# Substitutions in a minibinder against an archaeal DUF3368 protein

The target was a DUF3368 domain-containing protein from unclassified Candidatus Bathyarchaeota.

Target sequence: MIAIPDMQIMILLLKQNQLQLLRLTYDKIIIPTSYISEFSGAKLDTPLLEGWLEIFDPDFEHLMHVDQAESKTGIKLSVSEEACLALALQNKAIVLTEDRENHTVAKLLNLEIEGISQIIIRACKSNKISKETSIKLLREIHNSIAPIITSYINIEEQLVKSL

Starting binder sequence: MSLLDKLIELLKNPSASDEEAMEEFDKLAQELAEEEAKKASEEDAEYIKEVYYDYLRTLVKLYLESLKEKRQ

Computed backbone of the complex, before any changes:
């Protein structure tokens, strides 16, 4: 199972020292080359050396599909966001995003989309993190950011307890 | 009893078939998404409804997958 995190997910996980959630949850993470300039230095060196993070750029065909979806929605994504969605098309991968515009364009492209809560819940379901750790992380995410989906923390906790 | 409480109770006692379970969750997820959309501005309401429905649907799929693995 391949996932492509957008820039906001990468920033959030790095700030929380939780980039390992991606390793624990998905088989491979792919990011476009443009992310390197934003996260230069040691922050990505270890994931790249361990092989679960890969740098890859999308081909022109898939970038054109994203451009067409942008035209239909009237949304203009950044170069990095375009590359993220094009990689997801090319690899039949899950897009990781909490951004409204990325979500809207990705939905038009019929891409699978997951947010931070799904990452945590998948890791818990796979027994990679404990139920107690999962609930703590879910609460921290809901307290520290205002994602579109903040009102369902009770469902998330009940689901984790039932796993 | 709130719609959220109904969804939680349904998670505890899902229907025997996946098709029936998904239909029950779909109805409640749509109702919950509509409630959240009412809190948003008129111009954002359709987007909020779509995002909340997709989110809830994904959570239910993860839960049903977990139940099948435990039954094996």
């Amino acid at each position: 199972m391949i996932a492509i995190p957008d820039m906001q997910i990468m920033i959030l996980l790095l700030k929380q020292n939780q980039l390992q959630l991606l390793r624990l949850t998905y088989d491979k993470i792919i990011i476009p080359t443009s992310y390197i300039s934003e996260f230069s230095g040691a922050k990505l060196d270890t994931p790249l050396l361990e092989g679960w993070l890969e740098i890859f750029d999308p081909d022109f065909e898939h970038l054109m599909h994203v451009d067409q979806a942008e035209s239909k929605t009237g949304i203009k994504l950044s170069v990095s966001e375009e590359a993220c969605l094009a990689l997801a098309l090319q690899n039949k991968a899950i897009v990781l995003t909490e951004d409204r515009e990325n979500h809207t364009v990705a939905k038009l492209l019929n891409l699978e989309i997951e947010g931070i809560s799904q990452i945590i819940i998948r890791a818990c379901k796979s027994n990679k993190i404990s139920k107690e750790t999962s609930i703590k992380l879910l609460r921290e995410i809901h307290n520290s950011i205002a994602p579109i989906i903040t009102s369902y923390i009770n469902i998330e906790e009940q689901l984790v307890k039932s796993l | 009893m709130s719609l959220l409480d109904k969804l939680i109770e349904l998670l505890k006692n899902p229907s025997a078939s996946d098709e029936e379970a998904m239909e029950e969750f779909d109805k409640l997820a749509q109702e919950l998404a509509e409630e959240e959309a009412k809190k948003a501005s008129e111009e954002d309401a359709e987007y909020i409804k779509e995002v909340y429905y997709d989110y809830l649907r994904t959570l239910v799929k993860l839960y049903l997958e977990s139940l099948k693995e435990k039954r094996q």

None of the binders described here was made or assayed, and all structures and binding effects are computed predictions.

## Binder helices 2 and 3

What Y55Q, in binder helix 3, produced was essentially unaltered predicted binding. The starting binder could not be placed reliably on the target, and neither could the mutant. There were therefore no dependable contacts by which to compare the aromatic ring with the smaller amide, and the starting design remained the parent sequence.

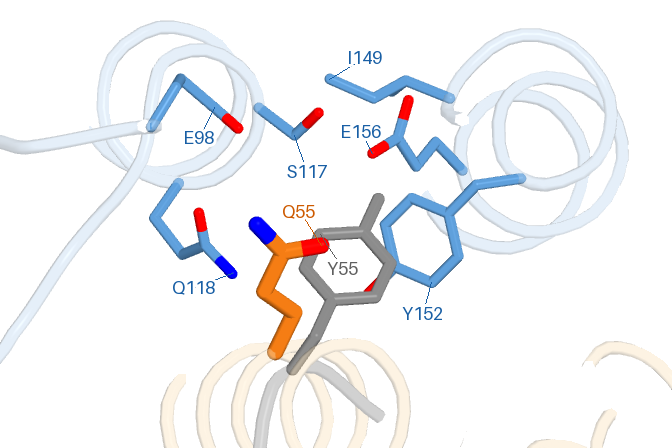
Y55Q with target E98, S117, Q118, I149, Y152 and E156; in the close-ups the old side chain is gray, the new one orange and the target's residues blue. In every panel, a dashed line is a polar contact in that particular model; some don't hold up in repeat predictions, and the text doesn't count them.

Following A33M, in helix 2, the binder was predicted to bind the target more tightly. The complex now had a defined arrangement, yet M33 itself made no consistent contact with the target. The longer hydrophobic side chain may have helped settle the binder's own helices, but the contacts did not explain the gain. This mutant became the parent sequence.

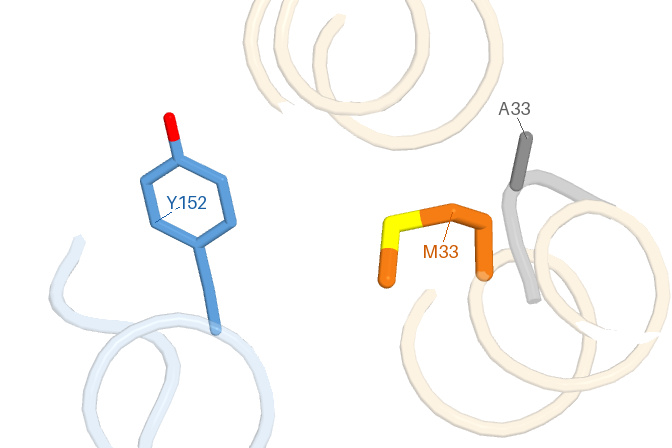
A33M shown with target Y152.

With L59M in place, the binder appeared in the prediction to roughly match the parent sequence. L59, in helix 3, lay against target S117, Q118, I121, Y152, E156 and L159. Methionine kept all of these except Y152, while binder L62 lost touch with target Q118. The site seemed to accept either a branched or a flexible hydrophobic chain of about this size, and leucine was retained.

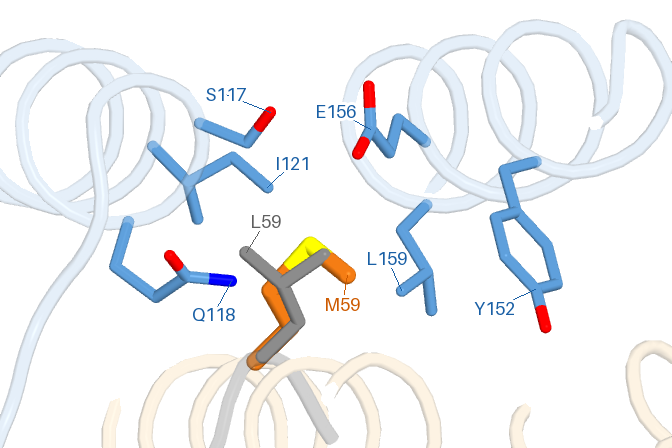
L59M among target S117, Q118, I121, Y152, E156 and L159.

The D54N mutant looked, as modelled, like a worse binder than the parent sequence. D54, in helix 3, rested against target H103 and K107, with a hydrogen bond to the histidine and a salt bridge to the lysine. Asparagine still touched H103 but no longer bonded to it, and it offered K107 only a neutral hydrogen bond. Binder E36 also lost its hydrogen bond to target S151, although L4 and M33 gained contacts with target S151 and I149, respectively. Since the two side chains have nearly the same shape, the missing negative charge was the likely cause, and D54 was kept.

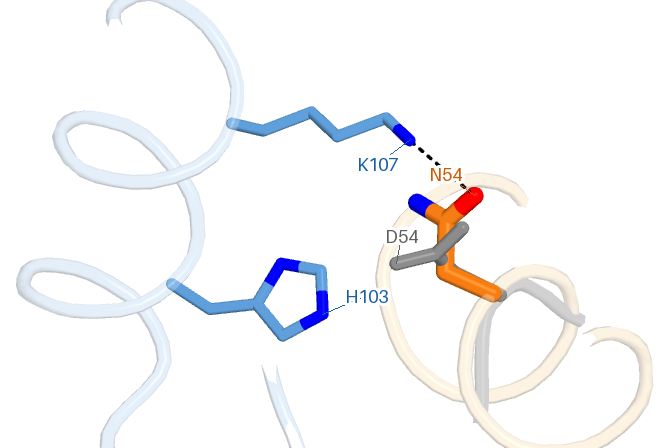
D54N beside target H103 and K107.

## The target's R122–K125 and Q158–L163 surfaces

What happened to predicted binding with S66H was that it went up. S66, toward the end of helix 3, touched only target K125, whereas histidine also reached the target's terminal L163. Binder L4 and I48 gained contacts with target S151 and P147, respectively, and binder K70 gave up a hydrogen bond to the L163 backbone. The ring probably covered nonpolar surface that serine was too short to reach. S66H was carried forward.

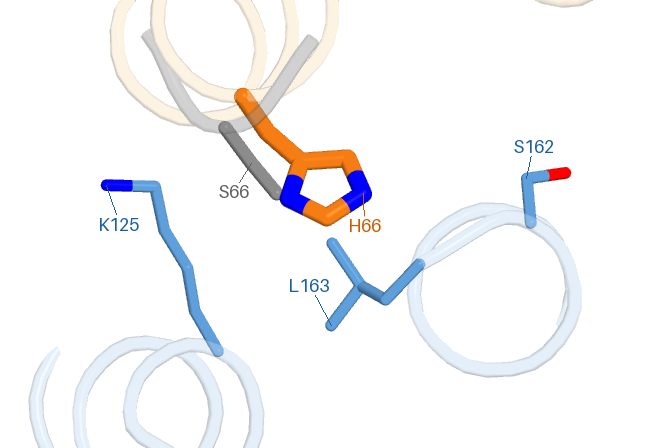
S66H with target K125, S162 and L163.

What L11I, in helix 1, produced was tighter predicted binding. Leucine had contacted target L159, and isoleucine lay against both L159 and Q158. The adjacent binder residue K12 also came to rest on Q158, while binder I48 lost its contact with target P147. The substitution moved a branch point without changing size or polarity, which suggested a better fit between helix 1 and the target's last helix. It was added to the parent sequence.

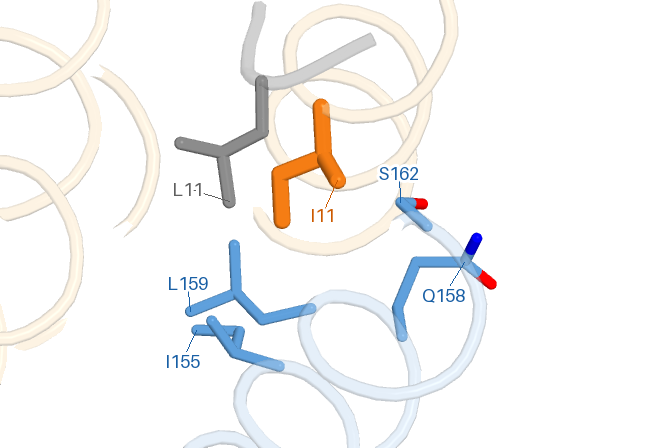
L11I facing target I155, Q158, L159 and S162.

Following L62V, the binder was expected to bind about as tightly as the parent sequence. L62, in helix 3, contacted target Q118 and R122, and the shorter valine contacted R122 and K125. Elsewhere, binder I48 regained target P147, but binder Y52 lost its hydrogen bond to that residue's backbone. These exchanges apparently balanced out, and the substitution was not adopted.

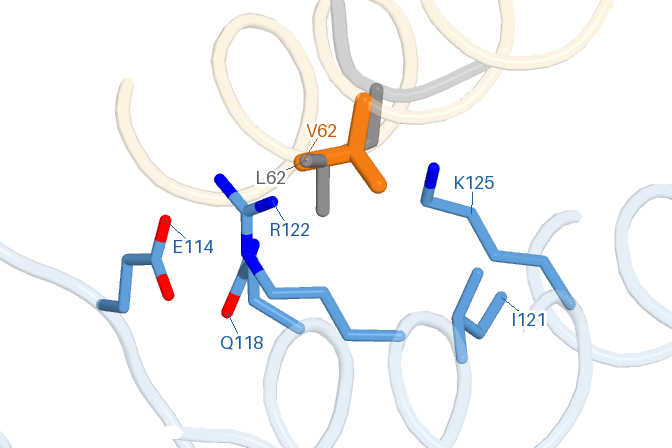
L62V with target E114, Q118, I121, R122 and K125.

## The target's P147–I155 stretch and nearby E98

With E36K in place, the modelled binder appeared to underperform the parent sequence by a wide margin. E36, in helix 2, lay against target I149 and formed a hydrogen bond with S151. Lysine did neither and touched target I153 instead. Binder M33, A40 and K12 picked up target I153, Y152 and S162, respectively, while binder L4 came away from target S151 and N154, and L7 from I155. Lysine cannot accept a hydrogen bond as a carboxylate does, and losing that anchor may have let the binder slip. E36 was retained.

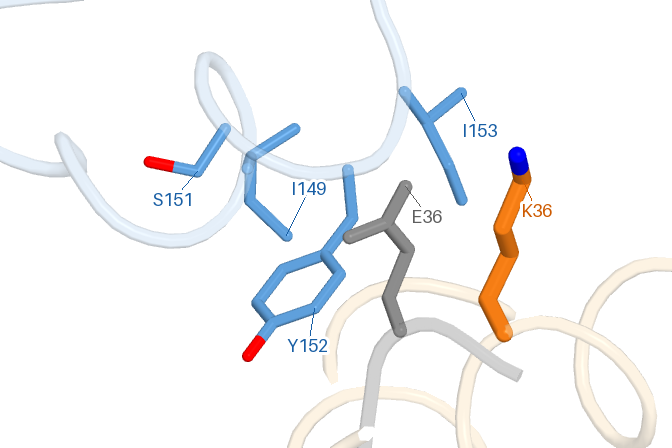
E36K with target I149, S151, Y152 and I153.

The M33E and E36A double mutant looked, by computation, like a far worse binder than the parent sequence. M33 had only grazed target S151, while E36 had supplied the hydrogen bond to S151 and the contact with I149. With both replaced, the binder no longer took up a reliable position. The result was consistent with the earlier findings at both helix 2 positions, but the loss could not be divided between them. Neither substitution was kept.

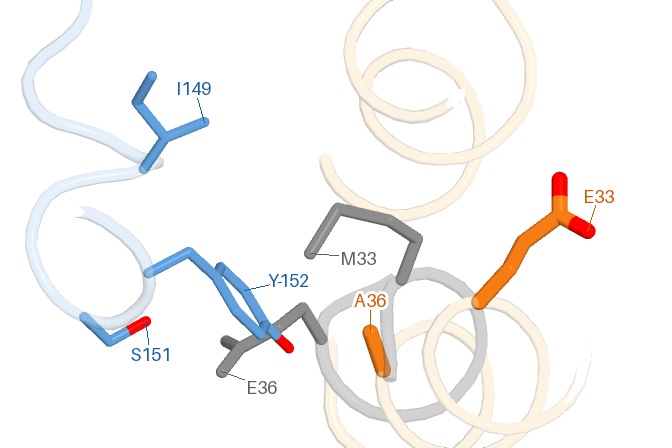
M33E and E36A near target I149, S151 and Y152.

What happened to computed binding with I48F was that it went down. Both residues at this helix 3 position contacted target I149, so the ring added no new partner. Meanwhile binder L7, I11 and Y52 lost their respective contacts with target I155, Q158 and P147. A bulky, rigid ring against this loop may have displaced the binder enough to loosen other regions. Isoleucine stayed.

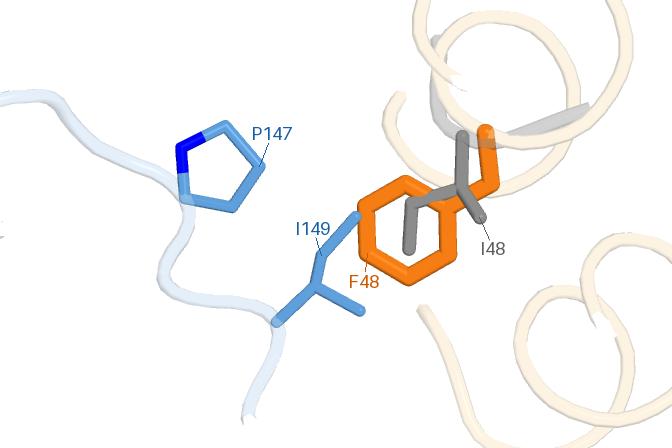
I48F beside target P147 and I149.

What Y52K, in helix 3, produced was stronger predicted binding. Y52 had formed a hydrogen bond with the backbone of target P147 and touched P147, I149 and Y152. Lysine gave up P147, kept I149 and Y152, and made a salt bridge with target E98. Binder Y47 also gained a hydrogen bond to E98, I48 reached target P147, and Y55 reached target I113. In return, binder Y55 and L59 left target Y152, and L7 left I155. Lysine probably suited the site because its hydrocarbon stem could lie along nonpolar residues while its tip paired with an acid. This mutant became the parent sequence.

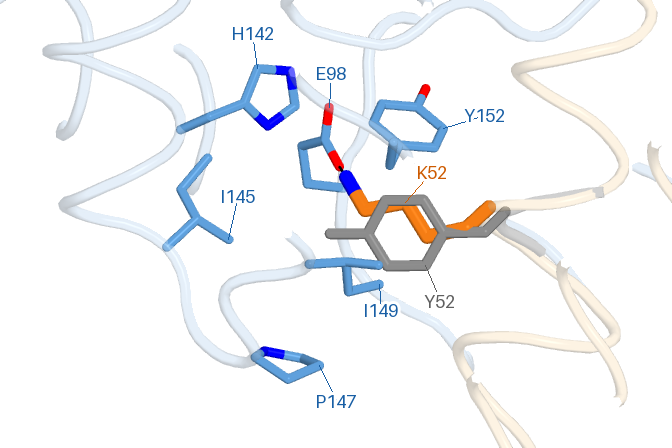
Y52K with target E98, H142, I145, P147, I149 and Y152.

Following L4M and Y47K together, the binder was predicted to bind far less tightly. L4, in helix 1, had rested on target S151, N154 and I155. Y47, in helix 3, had bonded to target E98 and lain against R100 and P147. No trustworthy arrangement of the complex remained in the mutant. Lysine removed a ring and may have put a positive charge near R100, while methionine altered the shape of a hydrophobic contact, so either could have contributed. Both were discarded.

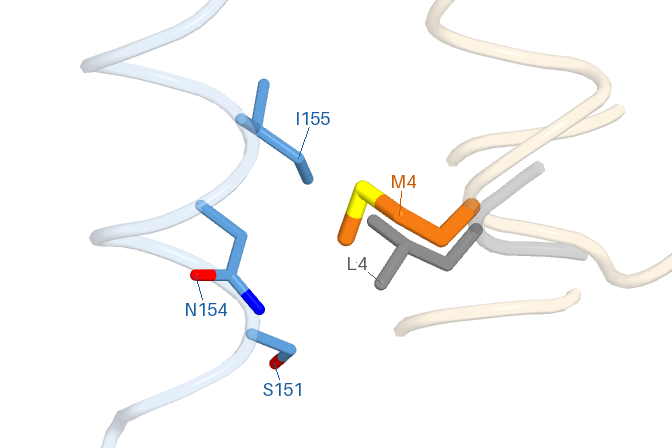
The L4M substitution with target S151, N154 and I155.

With D44N and I48Y in place, the binder appeared in the model to fall far short of the parent sequence. The direct partners of these helix 3 residues were unchanged: target P147 for position 44, and P147 and I149 for position 48. Binder Y55 lost target Q118, and L59 regained target Y152, but these shifts hardly explained so large a drop. An aromatic residue at position 48 had again accompanied a decline, although the charge removed at position 44 could also have mattered. The parent sequence was retained.

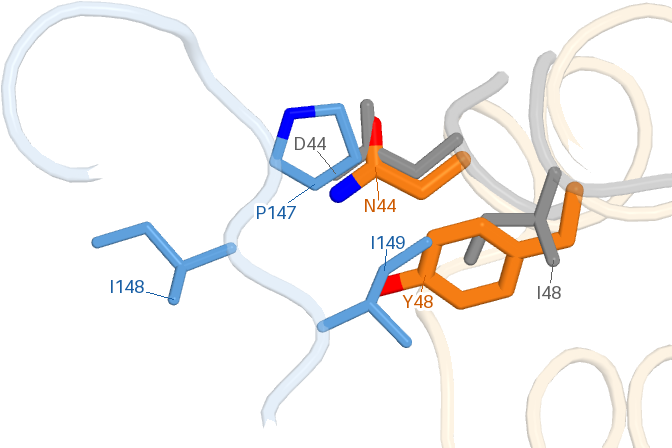
D44N and I48Y along target P147, I148 and I149.

## Binder helix 1 and the surface around target Q118

The K12A mutant looked like a weaker predicted binder than the parent sequence. K12, in helix 1, lay against target Q158, whereas alanine had no persistent contact with the target. The methyl group was presumably unable to stand in for the long, polar-tipped side chain, and lysine was kept.

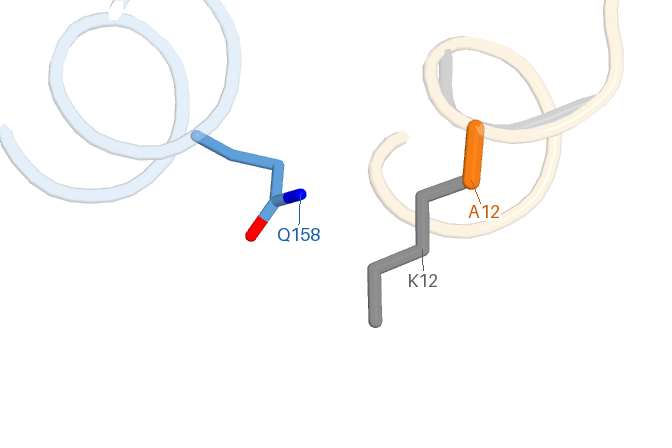
K12A opposite target Q158.

What happened to predicted binding with Y55H and L62I, both in helix 3, was that it rose. Histidine preserved the tyrosine's hydrogen bond to the backbone of target T97, the backbone hydrogen bond with Q118, and the contacts with G115 and Q118. It gave up target H103, I113 and E114 and gained E98. Isoleucine contacted target Q118 and R122 just as leucine had, and binder L59 lost target E156. A smaller polar ring may have fitted better beside E98, or the new branching at position 62 may have helped, but neither substitution was tried alone. Both entered the parent sequence.

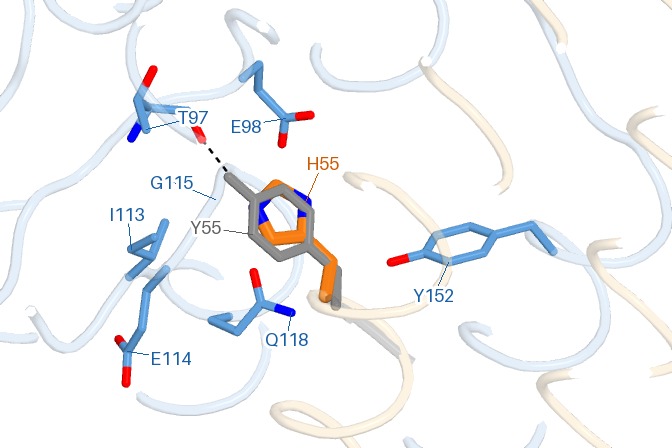
The Y55H substitution with target T97, E98, I113, E114, G115, Q118 and Y152.

What K12M produced was weaker computed binding. Methionine kept the contact with target Q158 and added L159 and S162, and binder H55 gained target Y152, but binder I11 lost Q158. Touching more of the target therefore brought no benefit. Because both alanine and methionine fell short of lysine, its charged tip may have mattered, although no salt bridge to the target was seen. K12 again stayed.

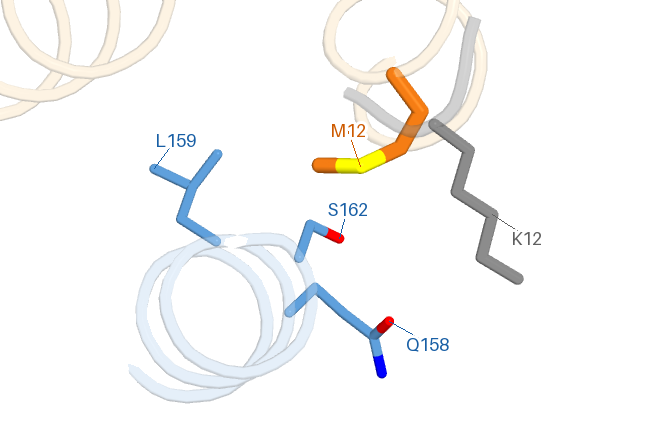
K12M with target Q158, L159 and S162.

Following L7R, in helix 1, the binder was expected to bind much less tightly. L7 only brushed target I155, and arginine made no lasting contact. Binder L4 lost target S151 and N154, and I11 lost Q158. New contacts of binder E36 with target S151, including a hydrogen bond to its backbone, and of H55 with target Y152 did not compensate. Leucine had probably helped hold helix 1 in position, a role poorly suited to a long charged residue. The substitution was rejected.

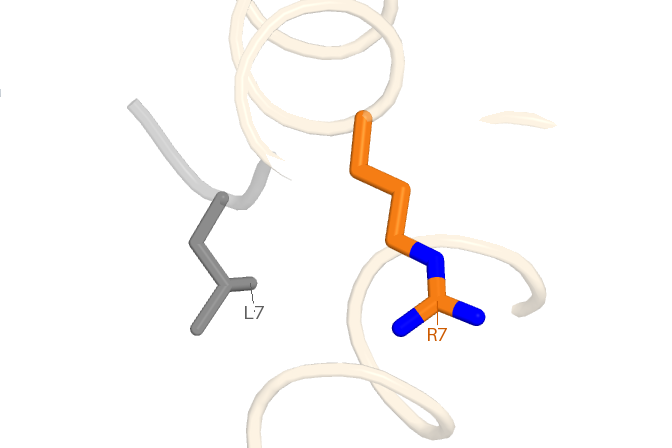
L7R with the old binder laid onto the new pose and no target residue close enough to be drawn.

## Acidic side chains on helices 2 and 3

With D26E in place, the binder appeared to be about level with the parent sequence in predicted binding. Neither acid at this helix 2 position made a consistent target contact. Binder R57 came close to the like-charged target K107, with no evident net cost. A conservative change away from the interface seemed to matter little, and D26 was retained.

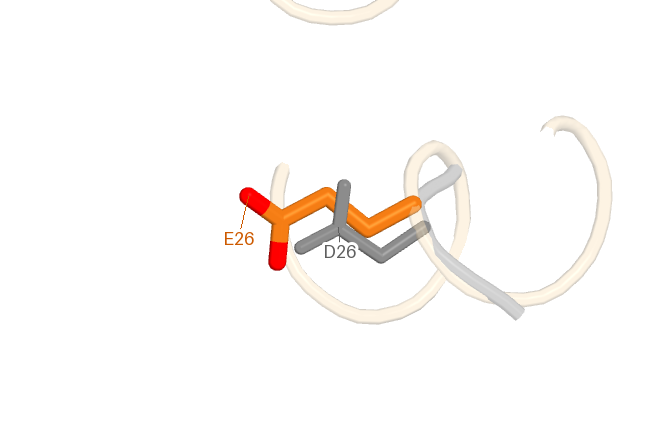
D26E, with no target residue near enough to be drawn.

The E46A mutant looked, as modelled, like neither a better nor a worse binder than the parent sequence. Glutamate and alanine at this helix 3 position both made only marginal contact with target R100. The acid had formed no salt bridge there, which probably explained why it was dispensable. The parent sequence was left unchanged.

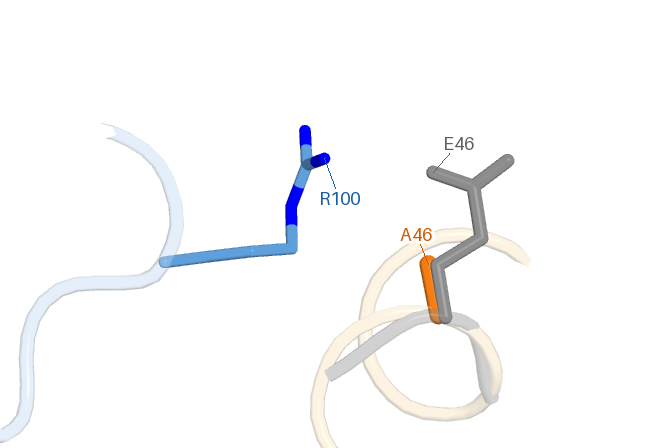
E46A near target R100.

## The resulting complex and the target's preferences

The best design carried L11I, A33M, Y52K, Y55H, L62I and S66H. It was predicted to bind far better than the starting design, with a confidently modelled interface.

Final binder sequence: MSLLDKLIELIKNPSASDEEAMEEFDKLAQELMEEEAKKASEEDAEYIKEVKYDHLRTLVKIYLEHLKEKRQ

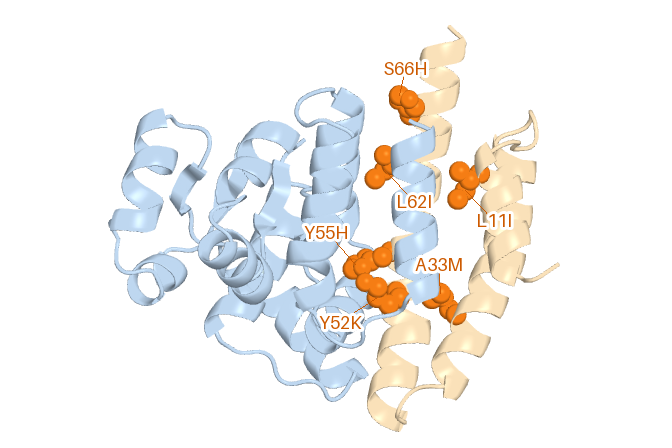
The whole final complex, with the target pale blue, the binder pale orange and the side chains that differ from the start as orange spheres.

The predictions favored an interface built on binder helix 3, with charges matched to the target. Binder K52 paired with target E98, and D54 with K107 and H103, and both positions did better charged than with the neutral residue compared. Binder E50 and E69 also formed salt bridges, with target R100 and K125, but were never varied. Among these charges, the favored design placed rings at Y47, bonded to target E98, at H55, bonded to the T97 backbone, and at H66, against K125 and L163. Medium-sized hydrophobic residues suited position 48 at target P147 and I149, and positions 59 and 62 around Q118, where some variation was tolerated.

On the other helices, the predictions favored aliphatic residues at positions 4, 7 and 11 along the target's last helix, lysine at 12 beside Q158, methionine at 33, and glutamate at 36 to bond with S151. They argued against removing the acid at 36 or 54, an aromatic ring at 48, arginine at 7, and alanine or methionine at 12, as well as the combination of L4M and Y47K. The substitutions at positions 26 and 46, which made little or no contact with the target, had little predicted effect.